The target is a DUF4296 domain-containing protein from unclassified Flavobacteriales.

Target sequence: MFNKFIFILSILLFLSCSSSQNELPEGILTHEELVPVLTDIEIAQGYLKIKSSIDDSLFRSKAFQENHYIYIFKKHNITEEQFNNNIAYYSMYPEEMEKIYNDVIIAISQEQANHH

Starting minibinder sequence: SENEERLARLLEQLASLLERVEEIEDEIDEVVARLAESDDDDEELKEELRQLMFAEADAKVRIKAVQLQIQAVLQ

Here is the predicted structure of the unmutated complex.
């Protein structure tokens, strides 16, 4: 009986510690930093798909698509490796990643409203 | 159970979103076909295509969010 109480107390201490917004690992973007990156990537995927549906083989080429993503990574001052590490990191925290995607949805709507 | 009901709702939501993406892609194909028939000045079709692009991006991100919720239930 007292072992269960000690176990429950230990879980509460662990949860309190993990709820801290202490340092993210090196190279891991915050929620606020990752949202604009993902927004640009998701819009770019839609753009490239539409262009390949109506235009030439250039837009379907792997090299052209990779160059487009390289420009996004440069815009946000990250590398493709750093981006992949962020995706891998947040895949371990699906509730946080869901919150990020919910904000990406809002940002996509705002971007849509800002174009003619 | 509670988790089974939650999973069923998420799977139904996922199926609905996948169907929405398929419908959007079909509509994109239709607008692209109409653009190929028109002269270069059909700004209304171009704006429709732009709106469909954003609708697809929105639906695909919602699919990713639902998939993360399903992952959380299965763990």
């Amino acid at each position: 009986m007292f072992n269960k109480f000690i176990f429950i107390l230990s879980i509460l201490l662990f949860l309190s510690c993990s709820s801290s917004q202490n340092e993210l690992p090196e190279g891991i973007l915050t929620h606020e930093e990752l949202v604009p990156v993902l927004t640009d990537i998701e819009i770019a995927q839609g753009y490239l798909k539409i262009k390949s549906s109506i235009d030439d083989s250039l837009f379907r080429s792997k090299a052209f698509q990779e160059n487009h993503y390289i420009y996004i990574f440069k815009k946000h001052n990250i590398t493709e490796e750093q981006f992949n590490n962020n995706i891998a990191y947040y895949s371990m925290y699906p509730e946080e990643m869901e919150k990020i995607y919910n904000d990406v949805i809002i940002a996509i709507s705002q971007e849509q409203a800002n174009h003619h | 159970s509670e988790n089974e009901e939650r999973l069923a709702r998420l799977l139904e939501q996922l199926a609905s979103l996948l169907e929405r993406v398929e419908e959007i892609e079909d509509e994109i194909d239709e607008v692209v076909a109409r653009l190929a028939e028109s002269d270069d000045d059909d700004e209304e079709l171009k704006e429709e295509l732009r709106q469909l692009m954003f609708a697809e991006a929105d639906a695909k991100v919602r699919i990713k969010a639902v998939q993360l919720q399903i992952q959380a239930v299965l763990q």

All structures and binding outcomes here are predicted by computer, and none comes from an assay.

The first mutant combines E25D, F54K, R62L and L68A. In the starting binder, which serves as the parent, E25 forms a salt bridge with target K49. F54 rests against the target's I43, E111 and Q112, R62 against its I105, and L68 against its P94, M97, E98 and Y101. Relative to the parent, these edits are predicted to strongly disfavor complex formation. The mutant finds no reliable docking position. Exchanging the ring at 54 for a charge may be costly, but the four edits cannot be judged separately.

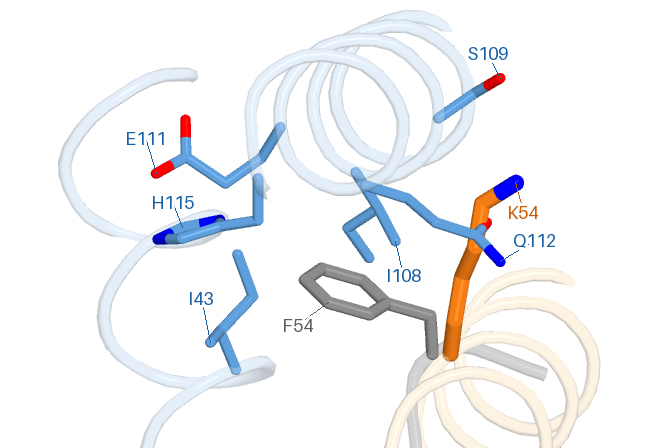
F54K, laid onto the parent's pose near target I43, E111 and Q112, with the old side chain gray, the new one orange and target residues blue. These views use one predicted model apiece and draw its polar contacts as dashes; a bond that most other predictions lack is treated as absent in the text.

The next mutant carries L68A alone, trimming the leucine that touches target P94, M97, E98 and Y101. Swap in alanine and the design ends up a stronger binder in the prediction. A68 touches only target E98, while binder A72 now reaches target P94. The smaller side chain probably lets this end of the second helix settle closer. L68A is carried forward into the new parent, and it is unlikely to explain the previous loss by itself.

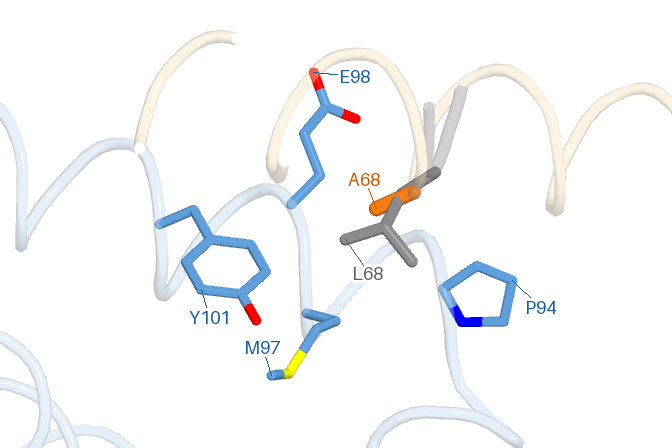
L68A beside target P94, M97, E98 and Y101.

A72S adds a hydroxyl to the alanine that now meets target P94. The edit renders the binder neither more nor less potent in the model. Serine keeps the proline contact, suggesting that either small side chain fits. The parent retains alanine.

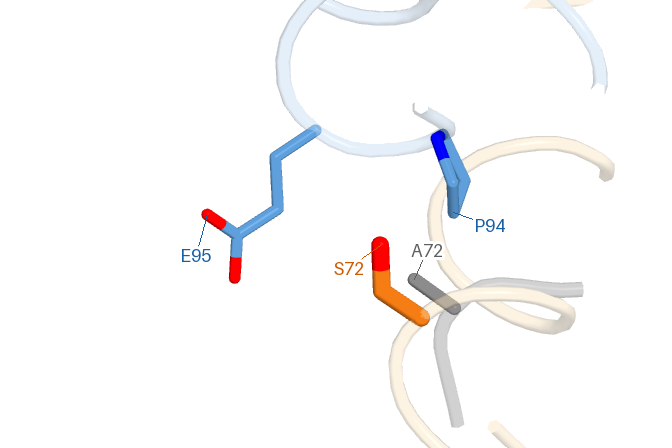
A72S near target P94 and E95.

Q51T shortens and branches a glutamine that only grazes target Q112 in this parent. Predicted binding stays put. Threonine makes the same glancing contact, so there is probably little here to gain or lose, and the edit is left behind.

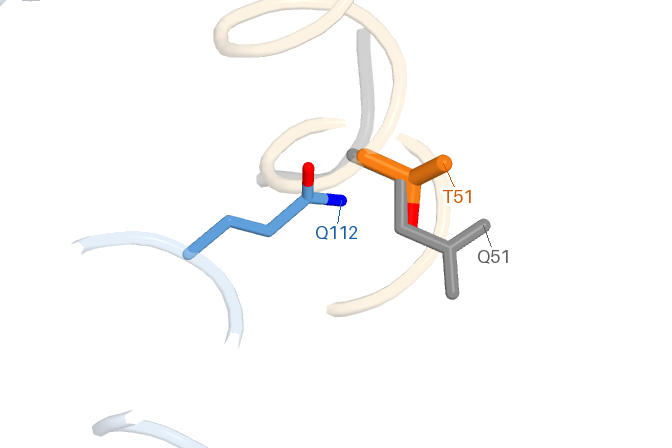
Q51T beside target Q112.

Q71I replaces a glutamine that hydrogen-bonds to the backbone of target S91 and leans on target P94. Relative to the parent, it seems to leave computed complex formation unaffected. Isoleucine keeps the proline contact but cannot make the hydrogen bond. That bond may be worth little, or nonpolar packing may make up for it. Q71 stays.

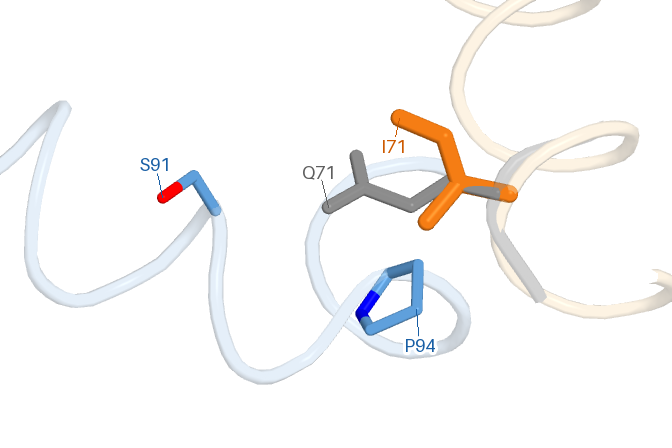
Q71I near target S91 and P94.

F54Y adds a hydroxyl to the ring lying against target I43, E111 and Q112. With tyrosine swapped in, the mutant is expected to bind much like the parent. The ring keeps the same partners, although binder R50 loses touch with target H115. The shared aromatic ring apparently does the work, and phenylalanine is retained.

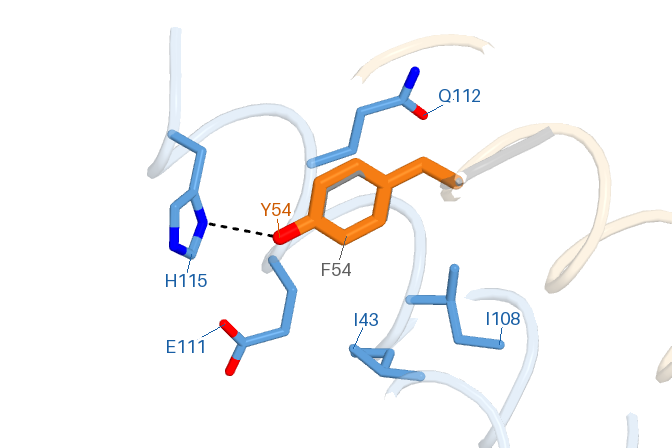
F54Y among target I43, I108, E111, Q112 and H115.

R62M removes the charge from a long side chain that lies against target I105. This renders the binder less potent in the prediction. Methionine still touches I105, so the contacts do not explain the loss. Arginine may offer a longer-range attraction to acidic target residues, or help stabilize its own helix. The parent keeps R62.

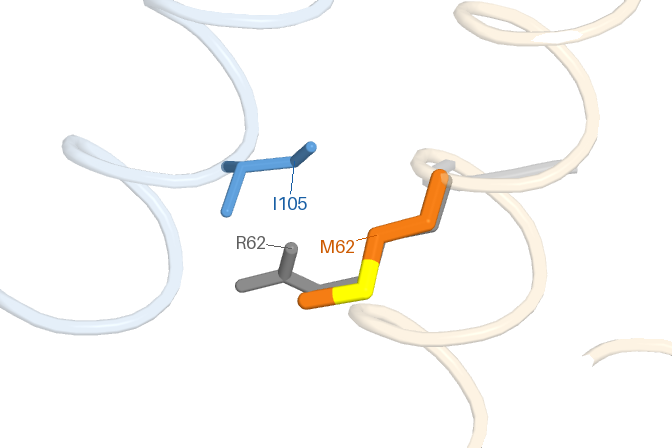
R62M beside target I105.

V61I adds one carbon to a valine nestled among target E42, Y101, V104 and I105. Modelled binding goes down. Isoleucine keeps all these neighbors and also reaches target I108, so an extra contact is no guarantee of improvement. Valine probably fills the available space already, and a larger group may strain the fit. The edit is discarded.

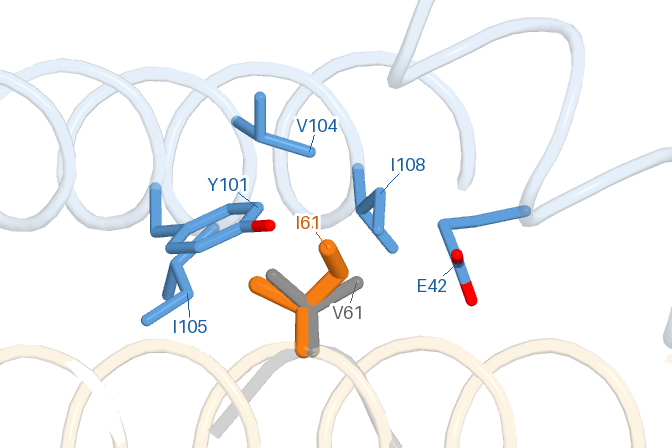
V61I among target E42, Y101, V104, I105 and I108.

V32L enlarges a residue on the binder's first helix that touches target S53 and I54. Compared with the parent, complex formation appears unaffected in the model. Leucine meets the same residues, while binder E25 loses some packing against target K49. This site seems more forgiving of an added carbon than position 61, but with nothing gained, V32 stays.

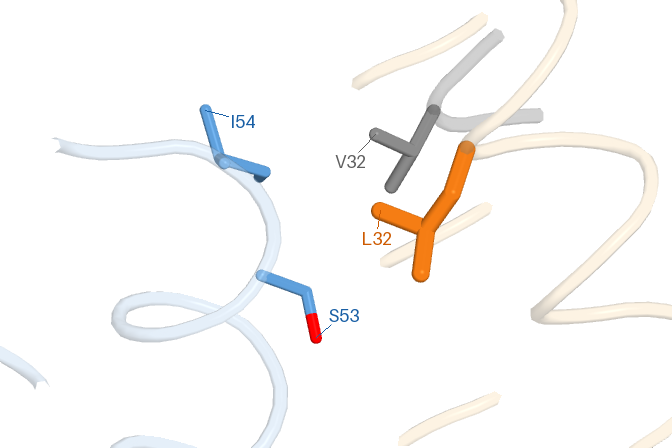
V32L beside target S53 and I54.

The next mutant combines L49V, F54L, D58E and K64N. Binder L49 touches target I50, F54 covers target I43, E111 and Q112, and D58 only brushes target I105 and I108. K64 forms a salt bridge with target E42 and lies against target Y101. With these swaps, the design ends up a weaker binder by prediction. V49 and L54 keep the old partners, L54 adds target I108, and E58 hydrogen-bonds to target Q112. N64 retains the Y101 contact but loses the salt bridge. Elsewhere, binder D29 and Q51 gain hydrogen bonds, while binder R50 and A57 lose contacts. Losing the salt bridge and the aromatic ring may outweigh the gains, though no edit is isolated. None is kept.

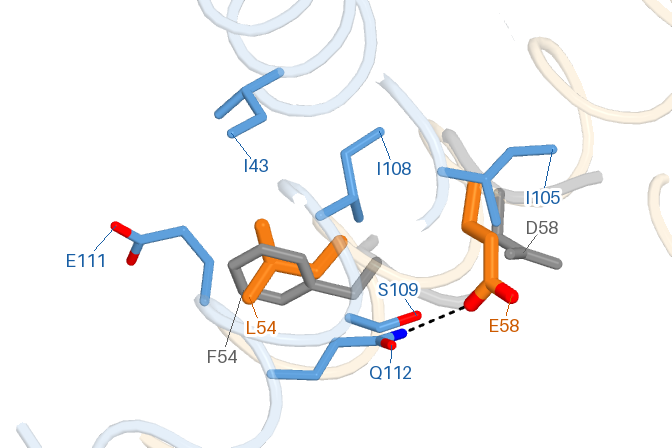
F54L and D58E near target I43, I108, E111 and Q112.

L18Q, V32A, R50V and A68D come next. Binder L18 has no lasting contact with the target, V32 touches target S53 and I54, and A68 touches target E98. R50 hydrogen-bonds to the backbone of target Q112 and rests on target H115. Together the edits render the binder far less potent in the model, with no dependable bound arrangement. Aspartate at 68 would put a negative charge beside target E98, and glutamine at 18 could weaken the binder's own core. Both explanations are tentative, and the parent stands.

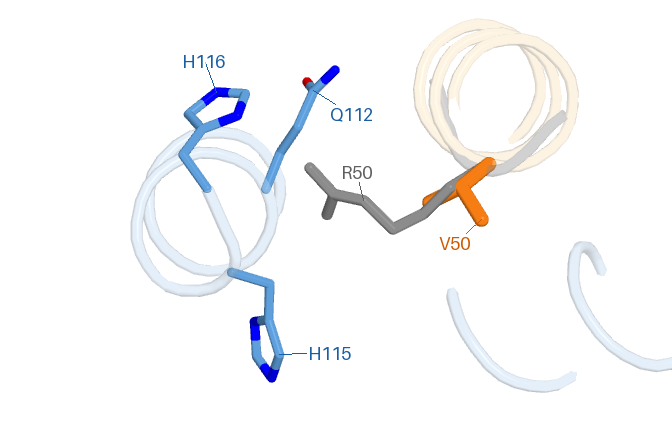
R50V, laid onto the parent's pose near target Q112, H115 and H116.

Another mutant carries E25F, L49N, A57L and K60Q. Binder E25 forms a salt bridge with target K49, while K60 sits near that same lysine, positive against positive. Binder L49 touches target I50, and A57 touches target I108. Predicted binding drops sharply, and the mutant cannot be placed on the target with confidence. Any relief of repulsion may be outweighed by removing an acid, making position 49 polar and crowding position 57. The whole set is dropped.

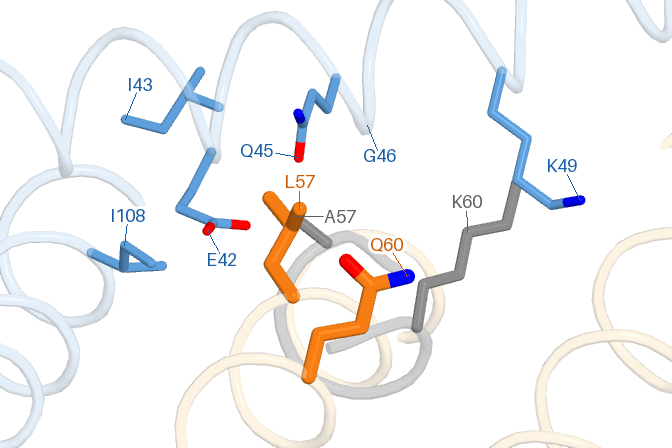
A57L and K60Q near target E42, I43, G46, K49 and I108.

The following mutant combines D29E, R50V, E56D and A65I. Binder D29 makes no persistent target contact, R50 engages the target's Q112 backbone and H115, and E56 lies against target K49. A65 scarcely reaches target E98, Y101 and N102. Relative to the parent, these edits seem to favor complex formation in the prediction.

The longer E29 forms a salt bridge with target K49, as binder E25 loses its own and binder K60 no longer sits close to that lysine. V50 keeps the H115 contact without the hydrogen bond, D56 meets target G46, and I65 packs against target Y101 and N102. Binder M53, F54 and A57 also gain contacts with target I43, H115 and E42, respectively. Filling spare room at 65 and rearranging the charges may seat the binder better, but the credit belongs to the group. All four edits enter the new parent, including R50V, which was also part of an earlier losing set.

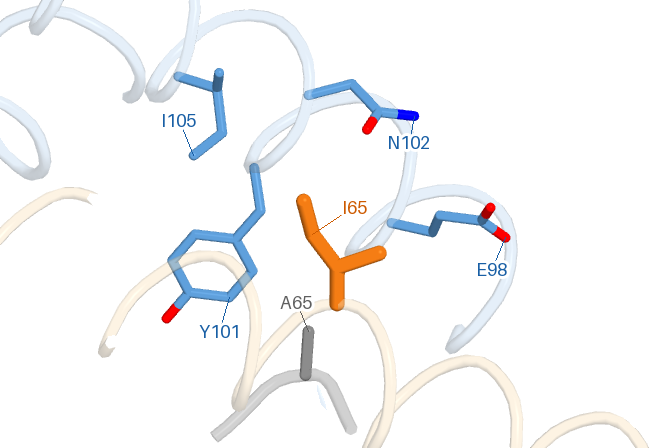
A65I beside target E98, Y101, N102 and I105.

E29H, F54N, D58F and V61Y are tested on this parent. Binder E29 pairs with target K49, F54 covers target I43, E111, Q112 and H115, and D58 skims target I105 and I108. V61 sits among target E42, Y101, V104 and I105. Swap in these residues and the result is predicted to be a much weaker binder, with no credible docking position. Since even isoleucine is unfavorable at 61, tyrosine plausibly overfills the site, and asparagine at 54 gives up a broad nonpolar surface. Neither effect is isolated, and the parent is unchanged.

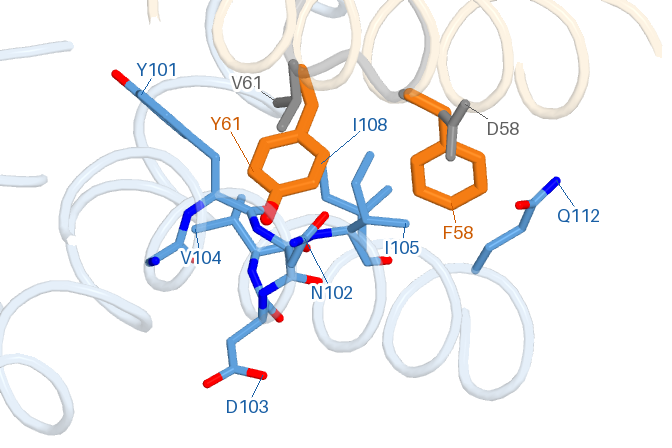
V61Y and D58F, laid onto the parent's pose near target Y101, V104, I105 and I108.

D58V, R62I, A68W and A72W form the next mutant. Binder D58 lightly touches target I105 and I108, R62 lies on target I105, A68 meets target P94 and E98, and A72 meets target P94. The edits render the binder far less potent by computation. V58 touches target I108, I62 and W72 keep their partners, and W68 spreads over target S91, P94, M97 and Y101. Farther along the helix, however, binder M53, D56 and A57 lose their contacts with target I43, G46 and E42. The tryptophans may prop the helix out of position, consistent with the benefit of shrinking residue 68. Removing R62 may add to the cost. The mutant is rejected.

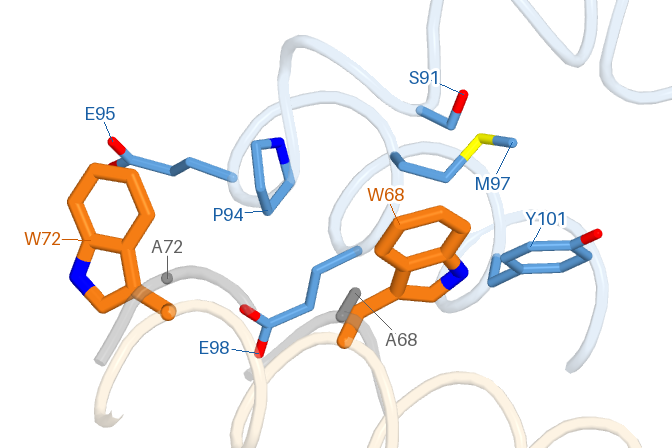
A68W and A72W near target S91, P94, M97, E98 and Y101.

E29R reverses the charge of the glutamate paired with target K49. Computed binding holds about steady. Arginine brings a like charge near the lysine, but binder E25 regains its salt bridge there, while binder D56, A57 and K64 lose some packing. E25 may be compensating, which suggests that the E29 salt bridge is not essential to the earlier gain. The parent keeps glutamate.

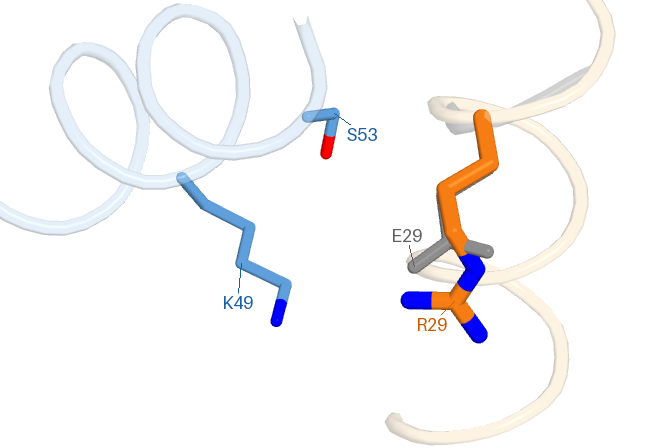
E29R near target K49 and S53.

The best design overall carries D29E, R50V, E56D, A65I and L68A. It is predicted to bind far better than the starting design, through a confidently modelled interface.

Final sequence: SENEERLARLLEQLASLLERVEEIEDEIEEVVARLAESDDDDEELKEELVQLMFADADAKVRIKIVQAQIQAVLQ

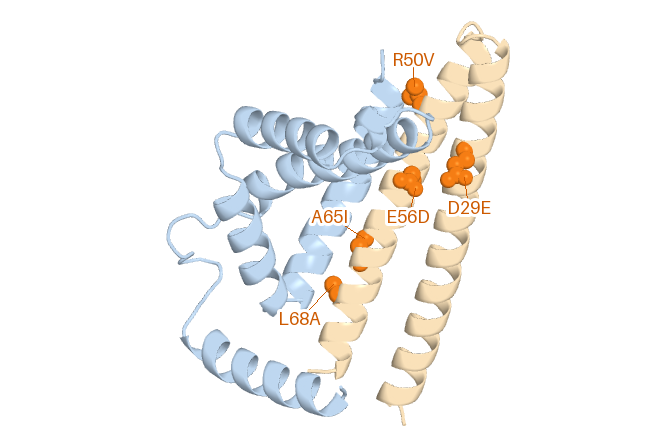
The final complex, with the target pale blue, the binder pale orange and side chains that differ from the start shown as orange spheres.

For this target, the predictions favor a closely seated second helix with side chains sized to their sites. Binder L49 and M53 cover target I50, and either phenylalanine or tyrosine suits position 54, against target I43, E111 and Q112. Position 61 prefers valine to isoleucine among target Y101, V104 and I105, while position 62 prefers arginine to methionine. Isoleucine at 65, against target Y101 and N102, belongs to a favorable combination. Near target P94 and E98, small residues do well: alanine at 68, and alanine or serine at 72.

The favored design also pairs binder K64 with target E42 and offers an acid to target K49, apparently from either position 25 or 29. Binder positions 32, 51 and 71 tolerate the single edits tried. The clearest things to avoid are extra bulk at 61 or 68 and the loss of R62. On the less certain evidence of combined edits, the predictions also discourage a nonaromatic residue at 54, a polar one at 49, bulk at 57 or 72, and an acid at 68.